A site that mixes acidic and oily side chains with exposed backbone poses a chemical problem: a binder must displace water from it while compensating the polar groups it buries. Here that site lies on a carboxypeptidase regulatory-like domain-containing protein from Pseudomonadota.

Target sequence: MAASLCSASFAHTPLCACYGNGDGTVLCEGGFSDGASAAGIAMKVVDGTGNAIVDGKMDSNSEFEFTAPEGPYSVVFEGGEGHQIVIPSTDIAQ

Starting nanobody: QVQLVESGGGLVQAGGSLRLSCAASGSISSHNIMGWYRQAPGKQRELVAAIAGAGRTYYADSVKGRFTLSRDNAKNTVYLQMNSLKPEDTAVYYCNVLSRGHYWGQGTQVTVSS

This is the structural model for those sequences.
């Protein structure tokens, strides 16, 4: 899933999408369904064995950029209290 | 900076159809999440439909099967086809682009009479 656009019972549903920049890096953009900024939201990149390769956060522009690892990986948007999005690398257009 | 121009709102009888359009310009690409929100009087703004860069769409449960969101990437334009309209769909509809934060259109009124 290139993005998780799930409408939850709360007004604070996370939105996140990632895409490749064409140079081996990946850019993720985030926000919330109530219009709130995703700045500072925790972000992780985990490999196919579950090891965290990157542990960071959305910047002040609600963006998170990383170098795509070789092999399968997932991007994790930690939206708080049960509002996690997991984006597998197969859903990220290069 | 992103500019959004909405069109297509209006008055329609219940059971009717409307098509909303939103053209985006400025610092935007086909990868940005675009969508439609709505706000009825006295209610909070709610997500209606969104489309991701890969073309995957998501809909609020209240509109599934009745509304269809599509995107013309060449024009950076999204369309919301609203069929089988109900009085409960009456609201101001806002286009939204997620690009370094949320950008909002000015809104277009949709009114569904019974």
């Amino acid at each position: 899933m290139a993005a998780s656009l799930c409408s939850a019972s709360f007004a604070h549903t996370p939105l996140c999408a990632c895409y490749g920049n064409g140079d081996g890096t990946v850019l993720c953009e985030g926000g919330f369904s109530d219009g709130a900024s995703a700045a500072g939201i925790a972000m992780k990149v985990v490999d196919g064995t579950g090891n965290a390769i990157v542990d960071g956060k959305m910047d002040s522009n609600s963006e998170f950029e990383f170098t795509a690892p070789e092999g399968p990986y997932s991007v994790v948007f930690e939206g708080g209290e049960g509002h996690q999005i997991v984006i597998p690398s197969t859903d990220i257009a290069q | 900076q992103v500019q959004l121009v909405e069109s297509g709102g209006g008055l329609v009888q219940a059971g009717g159809s409307l098509r909303l359009s939103c053209a985006a310009s400025g610092s935007i690409s086909s990868h940005n999440i675009m969508g439609w929100y709505r706000q009825a009087p006295g209610k909070q703004r709610e997500l209606v439909a969104a489309i991701a860069g890969a073309g995957r769409t998501y809909y609020a449960d209240s509109v599934k099967g009745r509304f269809t969101l599509s995107r013309d990437n060449a024009k950076n334009t999204v369309y919301l086809q609203m069929n089988s309209l109900k009085p409960e769909d009456t609201a101001v509809y806002y286009c939204n682009v997620l690009s370094r934060g949320h950008y909002w259109g000015q809104g277009t009124q949709v009114t569904v009479s019974s």

All structures and binding effects are predictions, so experiments might disagree. The nanobody is numbered sequentially and starts without a reliable bound pose. Each step modifies the best design so far.

## Step 1: Positions 54 and 99

Q: Do p.Ala54Val and p.Ser99Arg reduce the binder's affinity?

A: No, predicted affinity increases, and both are kept. A pose emerges in which Val54 in CDR2 grazes target Asp91 and Ala93, while Arg99 in CDR3 brushes target Glu29 and Glu63. Positive charge plausibly suits those glutamates, but either replacement could be responsible.

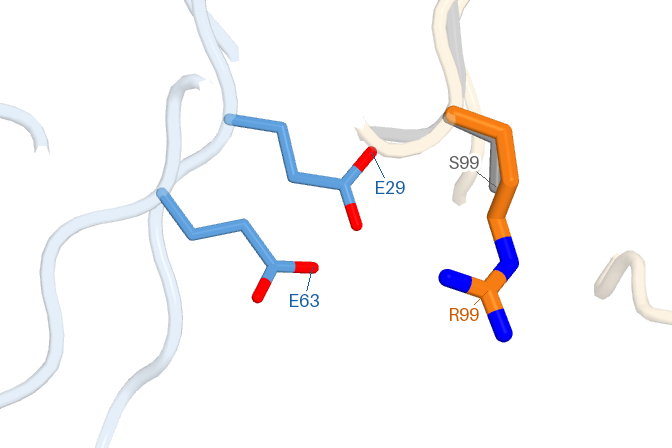
The p.Ser99Arg replacement (old side chain gray, new orange) with target Glu29 and Glu63 (blue). Only one of the repeated predictions is pictured each time, with dashes for its possible hydrogen bonds; the text follows the consensus of the predictions, so the two can differ.

## Step 2: Position 98

Q: Is the p.Leu98Met variant better, worse or a tie?

A: A predicted tie, so Leu98 stays. Methionine keeps leucine's packing against target Gly30 and Gly31 and adds Leu15, but binder His102 loses its hydrogen bond to the target's Ala36 backbone. These changes may cancel.

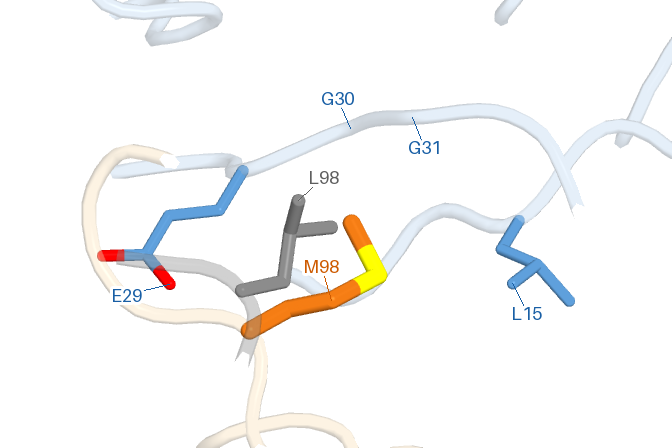
The p.Leu98Met replacement with target Leu15, Glu29, Gly30 and Gly31.

## Step 3: Positions 53 and 54

Q: Do p.Gly53Met and p.Val54Phe push affinity up or down?

A: Far down, in the prediction, and both are dropped. Binder Gly53 and Val54 only skim the target, at Ala17 and at Asp91 and Ala93 respectively. Enlarging both leaves no reliable pose, perhaps for lack of room.

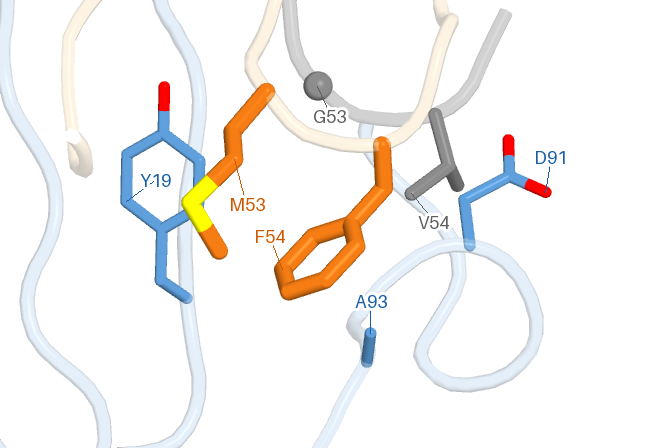
The p.Gly53Met and p.Val54Phe replacements with target Tyr19, Asp91 and Ala93.

## Step 4: Position 58

Q: How does p.Tyr58Asp stack up against the best design so far?

A: Ahead on predicted binding, so Asp58 is kept. Neither residue at this CDR2 position touches the target consistently, so contacts do not explain the gain.

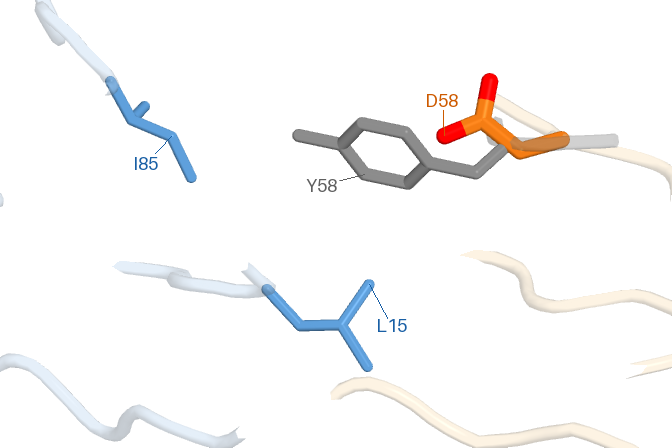
The p.Tyr58Asp replacement with target Leu15 and Ile85.

## Step 5: Positions 32 and 52

Q: Is the effect of p.Asn32His with p.Ala52Asp positive, negative or null?

A: Positive for computed affinity, and both carry forward. In CDR1, Asn32 hydrogen-bonds to target Tyr19 and Glu29; histidine keeps the Tyr19 bond and lays its ring against both. Asp52, unlike alanine, reaches target Met1. Binder Arg56 gains a salt bridge to target Asp91, while binder Arg99 loses its bridges to target Glu29 and Glu63. The gains seem to outweigh the losses, though neither replacement can be credited alone.

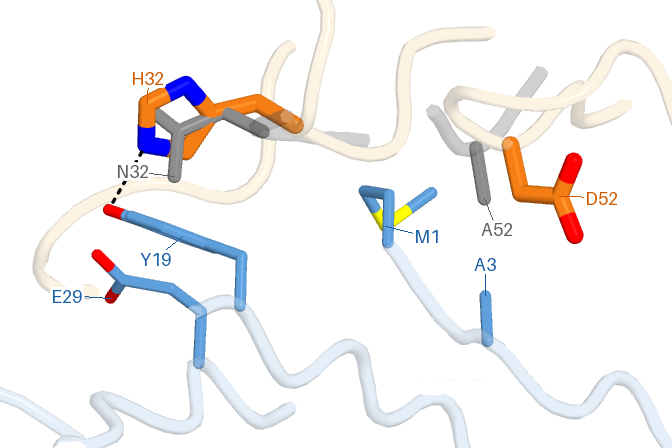
The p.Asn32His and p.Ala52Asp replacements with target Met1, Ala3, Tyr19 and Glu29.

## Step 6: Position 59

Q: Does p.Tyr59Phe reduce affinity?

A: No, modelled affinity seems steady, and Tyr59 stays. Neither ring makes lasting contact with the target, so the hydroxyl probably matters little.

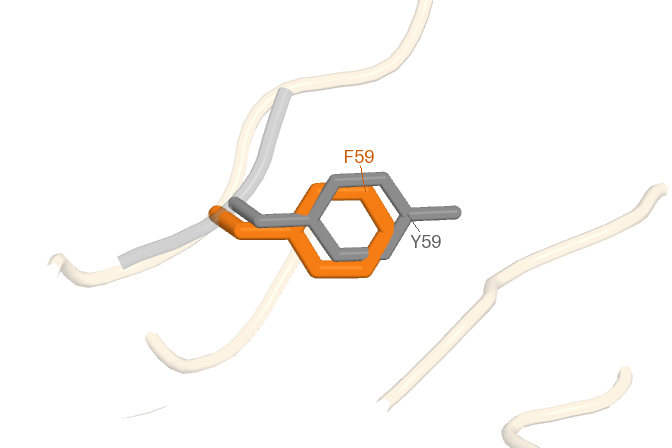
The p.Tyr59Phe replacement, with no target residue close enough to draw.

## Step 7: Position 98

Q: Which label fits p.Leu98Glu: better, worse or tie?

A: Worse, by a large predicted margin, and it is discarded. Leu98 rests on target Leu15, Glu29, Gly30 and Gly31, whereas the variant has no dependable pose. Burying a carboxylate beside target Glu29 likely brings both repulsion and a cost for shedding water.

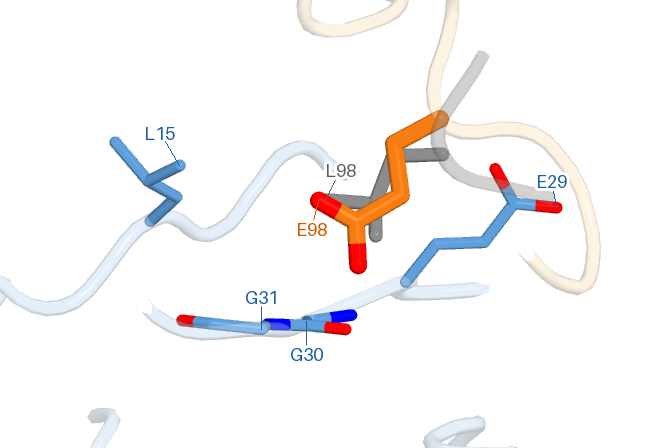
The p.Leu98Glu replacement with target Leu15, Glu29, Gly30 and Gly31.

## Step 8: Positions 56 and 102

Q: Would you say p.Arg56Tyr and p.His102Tyr move affinity up or down?

A: Sharply down, as modelled, and neither is kept. Arg56 pairs with target Asp91, while His102 hydrogen-bonds to the target backbone at Phe32 and Ala36 and leans on Gly35. The variant cannot be placed reliably. Tyrosine lacks arginine's charge and histidine's bonding geometry, and either loss could matter.

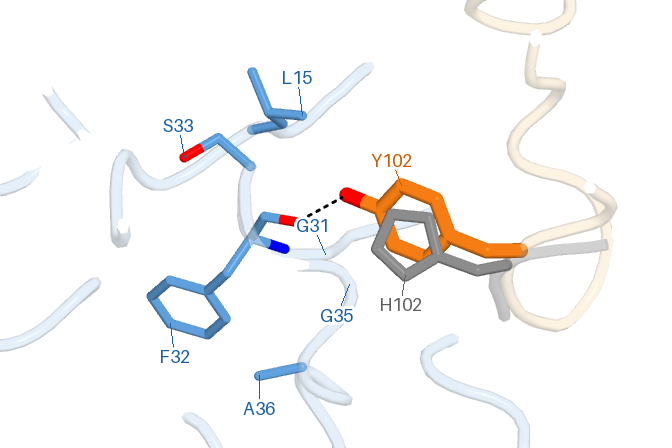
The p.His102Tyr replacement with target residues including Phe32, Gly35 and Ala36.

## Step 9: Positions 58 and 100

Q: How does p.Asp58Glu with p.Arg100Tyr compare with the best design so far?

A: Far behind on predicted binding, so both are dropped. Asp58 by now touches target Leu5. Arg100 makes a backbone hydrogen bond with target Glu29 and lies against Asn61 and Glu63. No convincing pose survives. Removing positive charge near glutamates is a plausible cause, but this pair cannot establish it.

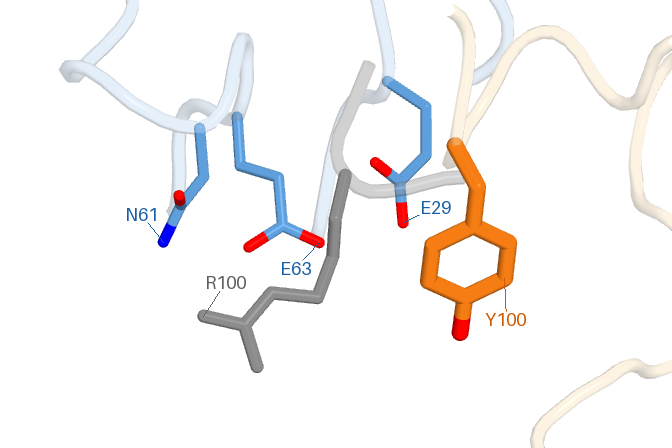
The p.Arg100Tyr replacement, overlaid on the earlier pose, with target Glu29, Asn61 and Glu63.

## Step 10: Positions 98 and 100

Q: Is the effect of p.Leu98Tyr with p.Arg100Asn positive, negative or null?

A: Strongly negative for expected affinity, and neither carries forward. The pose becomes uncertain. Tyrosine may crowd leucine's place over target Gly30 and Gly31, while short, neutral asparagine may miss arginine's contacts with target Asn61 and Glu63.

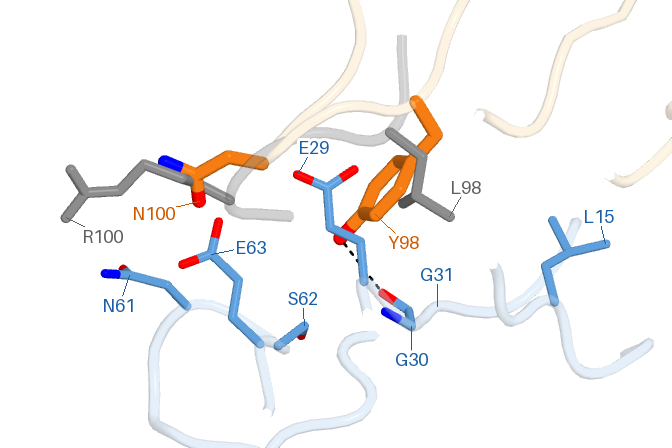
The p.Leu98Tyr and p.Arg100Asn replacements with target residues including Gly30, Gly31, Asn61 and Glu63.

## Step 11: Positions 52 and 99

Q: Do p.Asp52Ala and p.Arg99Ser reduce affinity?

A: Yes, predicted affinity falls steeply, so both reversions are rejected. Position 52 trades packing on target Met1 for a faint touch on Ala17, and position 99 only grazes target Glu29 either way. Binder His32 loses its bond to target Tyr19 and its packing on Tyr19 and Glu29, hydrogen-bonding to Glu29 instead. Binder Ile33 reaches target Leu15, and binder Arg100 forms a salt bridge with target Glu63, apparently without compensating. The damage may therefore be partly indirect.

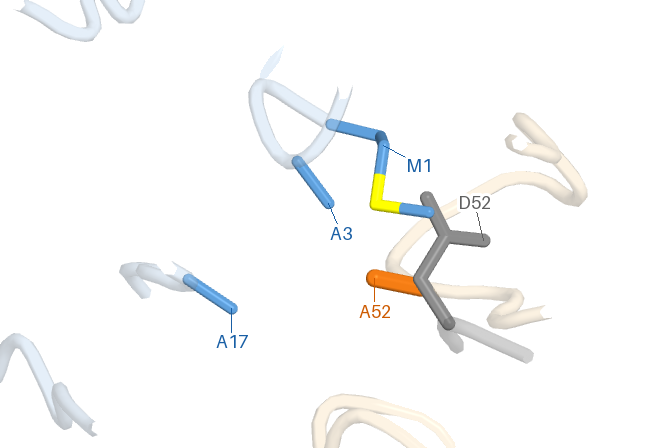
The p.Asp52Ala replacement with target Met1, Ala3 and Ala17.

## Step 12: Position 28

Q: Would you tag p.Ile28Val as better, worse or a tie?

A: Better in the prediction, and Val28 is kept. Neither side chain at this CDR1 position steadily meets the target, leaving the improvement unexplained.

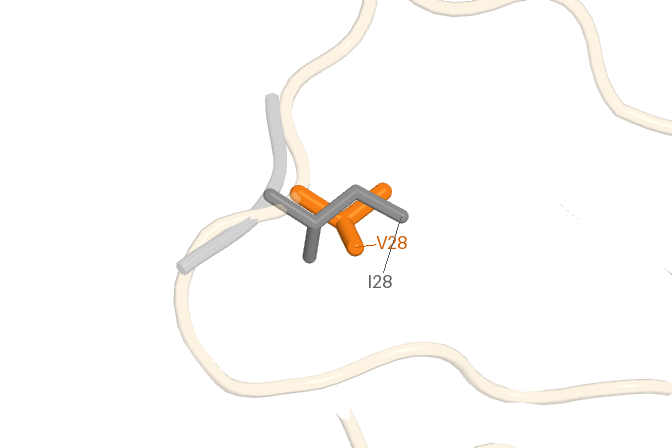
The p.Ile28Val replacement, with no target residue near enough to show.

## Step 13: Position 33

Q: Does p.Ile33Leu push affinity up or down?

A: Down, as computed, so Ile33 stays. Isoleucine sits against target Cys16 and Ala17. Leucine meets target Leu15 instead, and binder Leu98 loses its own contact there. Since these side chains are isomers, shape probably matters beyond oiliness.

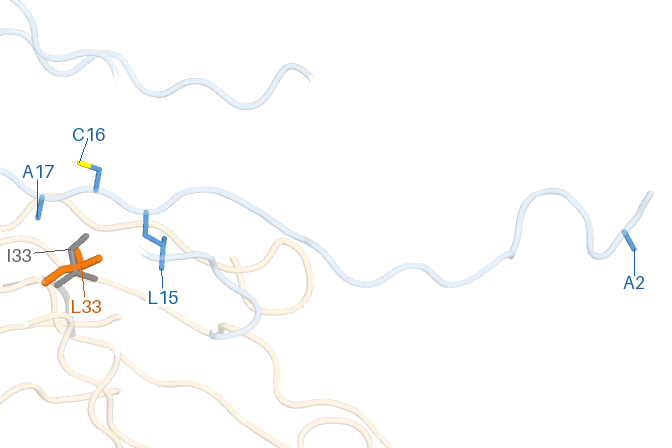
The p.Ile33Leu replacement with target Ala2, Leu15, Cys16 and Ala17.

## Step 14: Positions 56 and 58

Q: Where does p.Arg56Asn with p.Asp58Leu stand against the best design so far?

A: Roughly level on predicted binding, so neither is adopted. Asn56 gives up the salt bridge to target Asp91, while Leu58 touches target Leu5 as aspartate does. Either the bridge is dispensable or leucine offsets its loss. This hints that replacing binder His102 contributes to the drop in step 8.

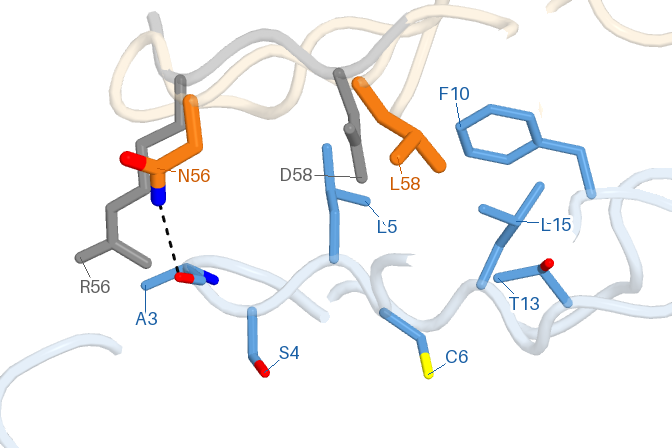
The p.Arg56Asn and p.Asp58Leu replacements with target residues including Leu5, Phe10 and Leu15.

## Step 15: Position 50

Q: Is the effect of p.Ala50Tyr positive, negative or null?

A: Positive for modelled affinity, and Tyr50 is kept. Alanine makes no lasting contact, whereas the ring reaches from CDR2 to target Phe10 and Leu15, plausibly shielding their oily surfaces. The binder's Tyr37 also gains a hydrogen bond to the target's Ser33 backbone, and binder Leu47 and Val54 settle against target Phe10 and Asp91 respectively.

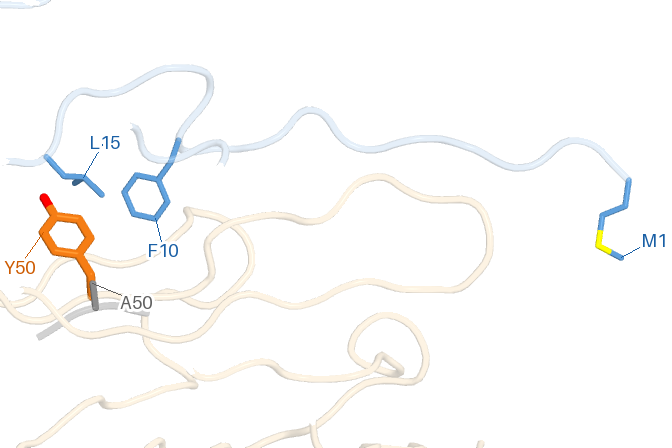
The p.Ala50Tyr replacement with target Met1, Phe10 and Leu15.

## Step 16: Position 33

Q: Does p.Ile33Gly reduce affinity?

A: Yes, predicted affinity drops greatly, and Ile33 remains. Isoleucine covers target Leu15, Cys16 and Ala17, while glycine merely brushes Ala17. Binder Tyr50 also loses target Phe10, although binder His102 regains its bond to the target's Ala36 backbone. Removing the side chain probably leaves a gap that loosens nearby packing.

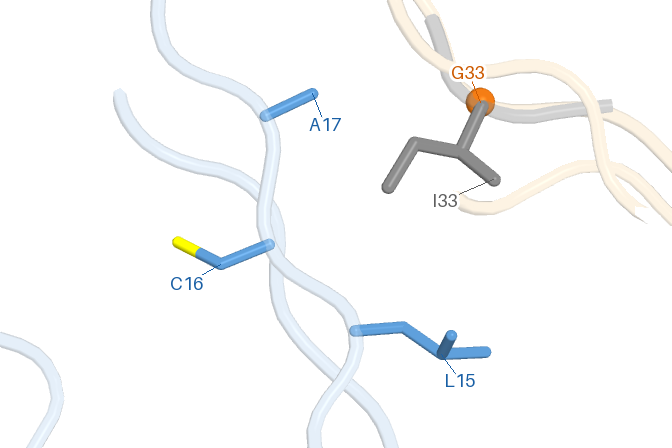
The p.Ile33Gly replacement with target Leu15, Cys16 and Ala17.

## Step 17: Position 100

Q: Is p.Arg100Tyr alone better, worse or a tie?

A: Far worse in the prediction, so Arg100 stays. Arginine has its backbone hydrogen bond with target Glu29, packs against Asn61 and Glu63, and forms a salt bridge with Glu63. Tyrosine leaves no trustworthy pose. A long, positive side chain seems important here, consistent with steps 9 and 10.

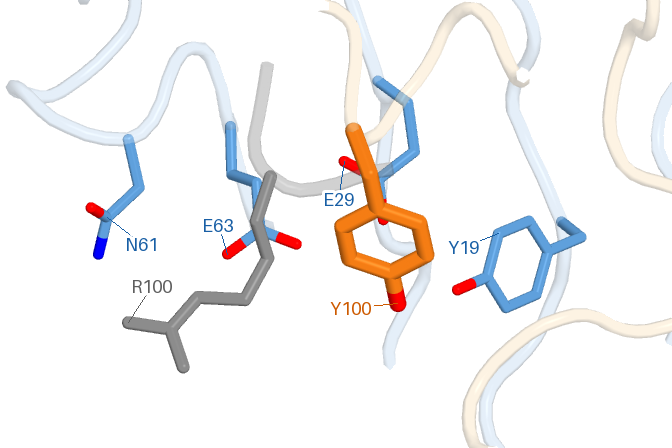
The p.Arg100Tyr replacement, overlaid on the earlier pose, with target Tyr19, Glu29, Asn61 and Glu63.

## What the target wants

The best design comes from step 15 and is predicted to bind far better than the start, with a confidently modelled interface. It carries p.Ile28Val, p.Asn32His, p.Ala50Tyr, p.Ala52Asp, p.Ala54Val, p.Tyr58Asp and p.Ser99Arg.

Final sequence: QVQLVESGGGLVQAGGSLRLSCAASGSVSSHHIMGWYRQAPGKQRELVAYIDGVGRTDYADSVKGRFTLSRDNAKNTVYLQMNSLKPEDTAVYYCNVLRRGHYWGQGTQVTVSS

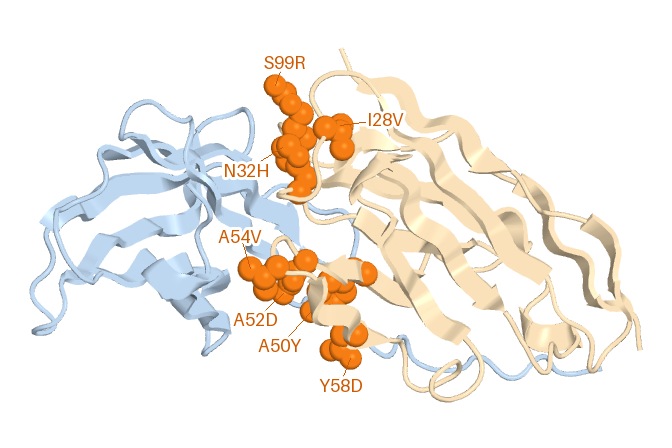
The final complex, with the target pale blue, the binder pale orange and side chains changed from the start as orange spheres.

The predictions favor a closely fitted hydrophobic center on the binder: isoleucine at 33 against target Leu15 to Ala17, leucine or methionine at 98 over target Gly30 and Gly31, and tyrosine at 50 against target Phe10 and Leu15. Around it they favor arginine at 100 beside target Glu63. Paired replacements give less direct support for histidine at 32 against target Tyr19, histidine at 102 on the target's Phe32 backbone, and retaining binder Asp52 and Arg99. Binder Val28 and Asp58 are favored for unclear reasons, while the salt bridge from binder Arg56 may be negotiable.

The predictions disfavor leucine or glycine at binder position 33, negative charge at 98, tyrosine at 100, and added bulk at 53 and 54 together.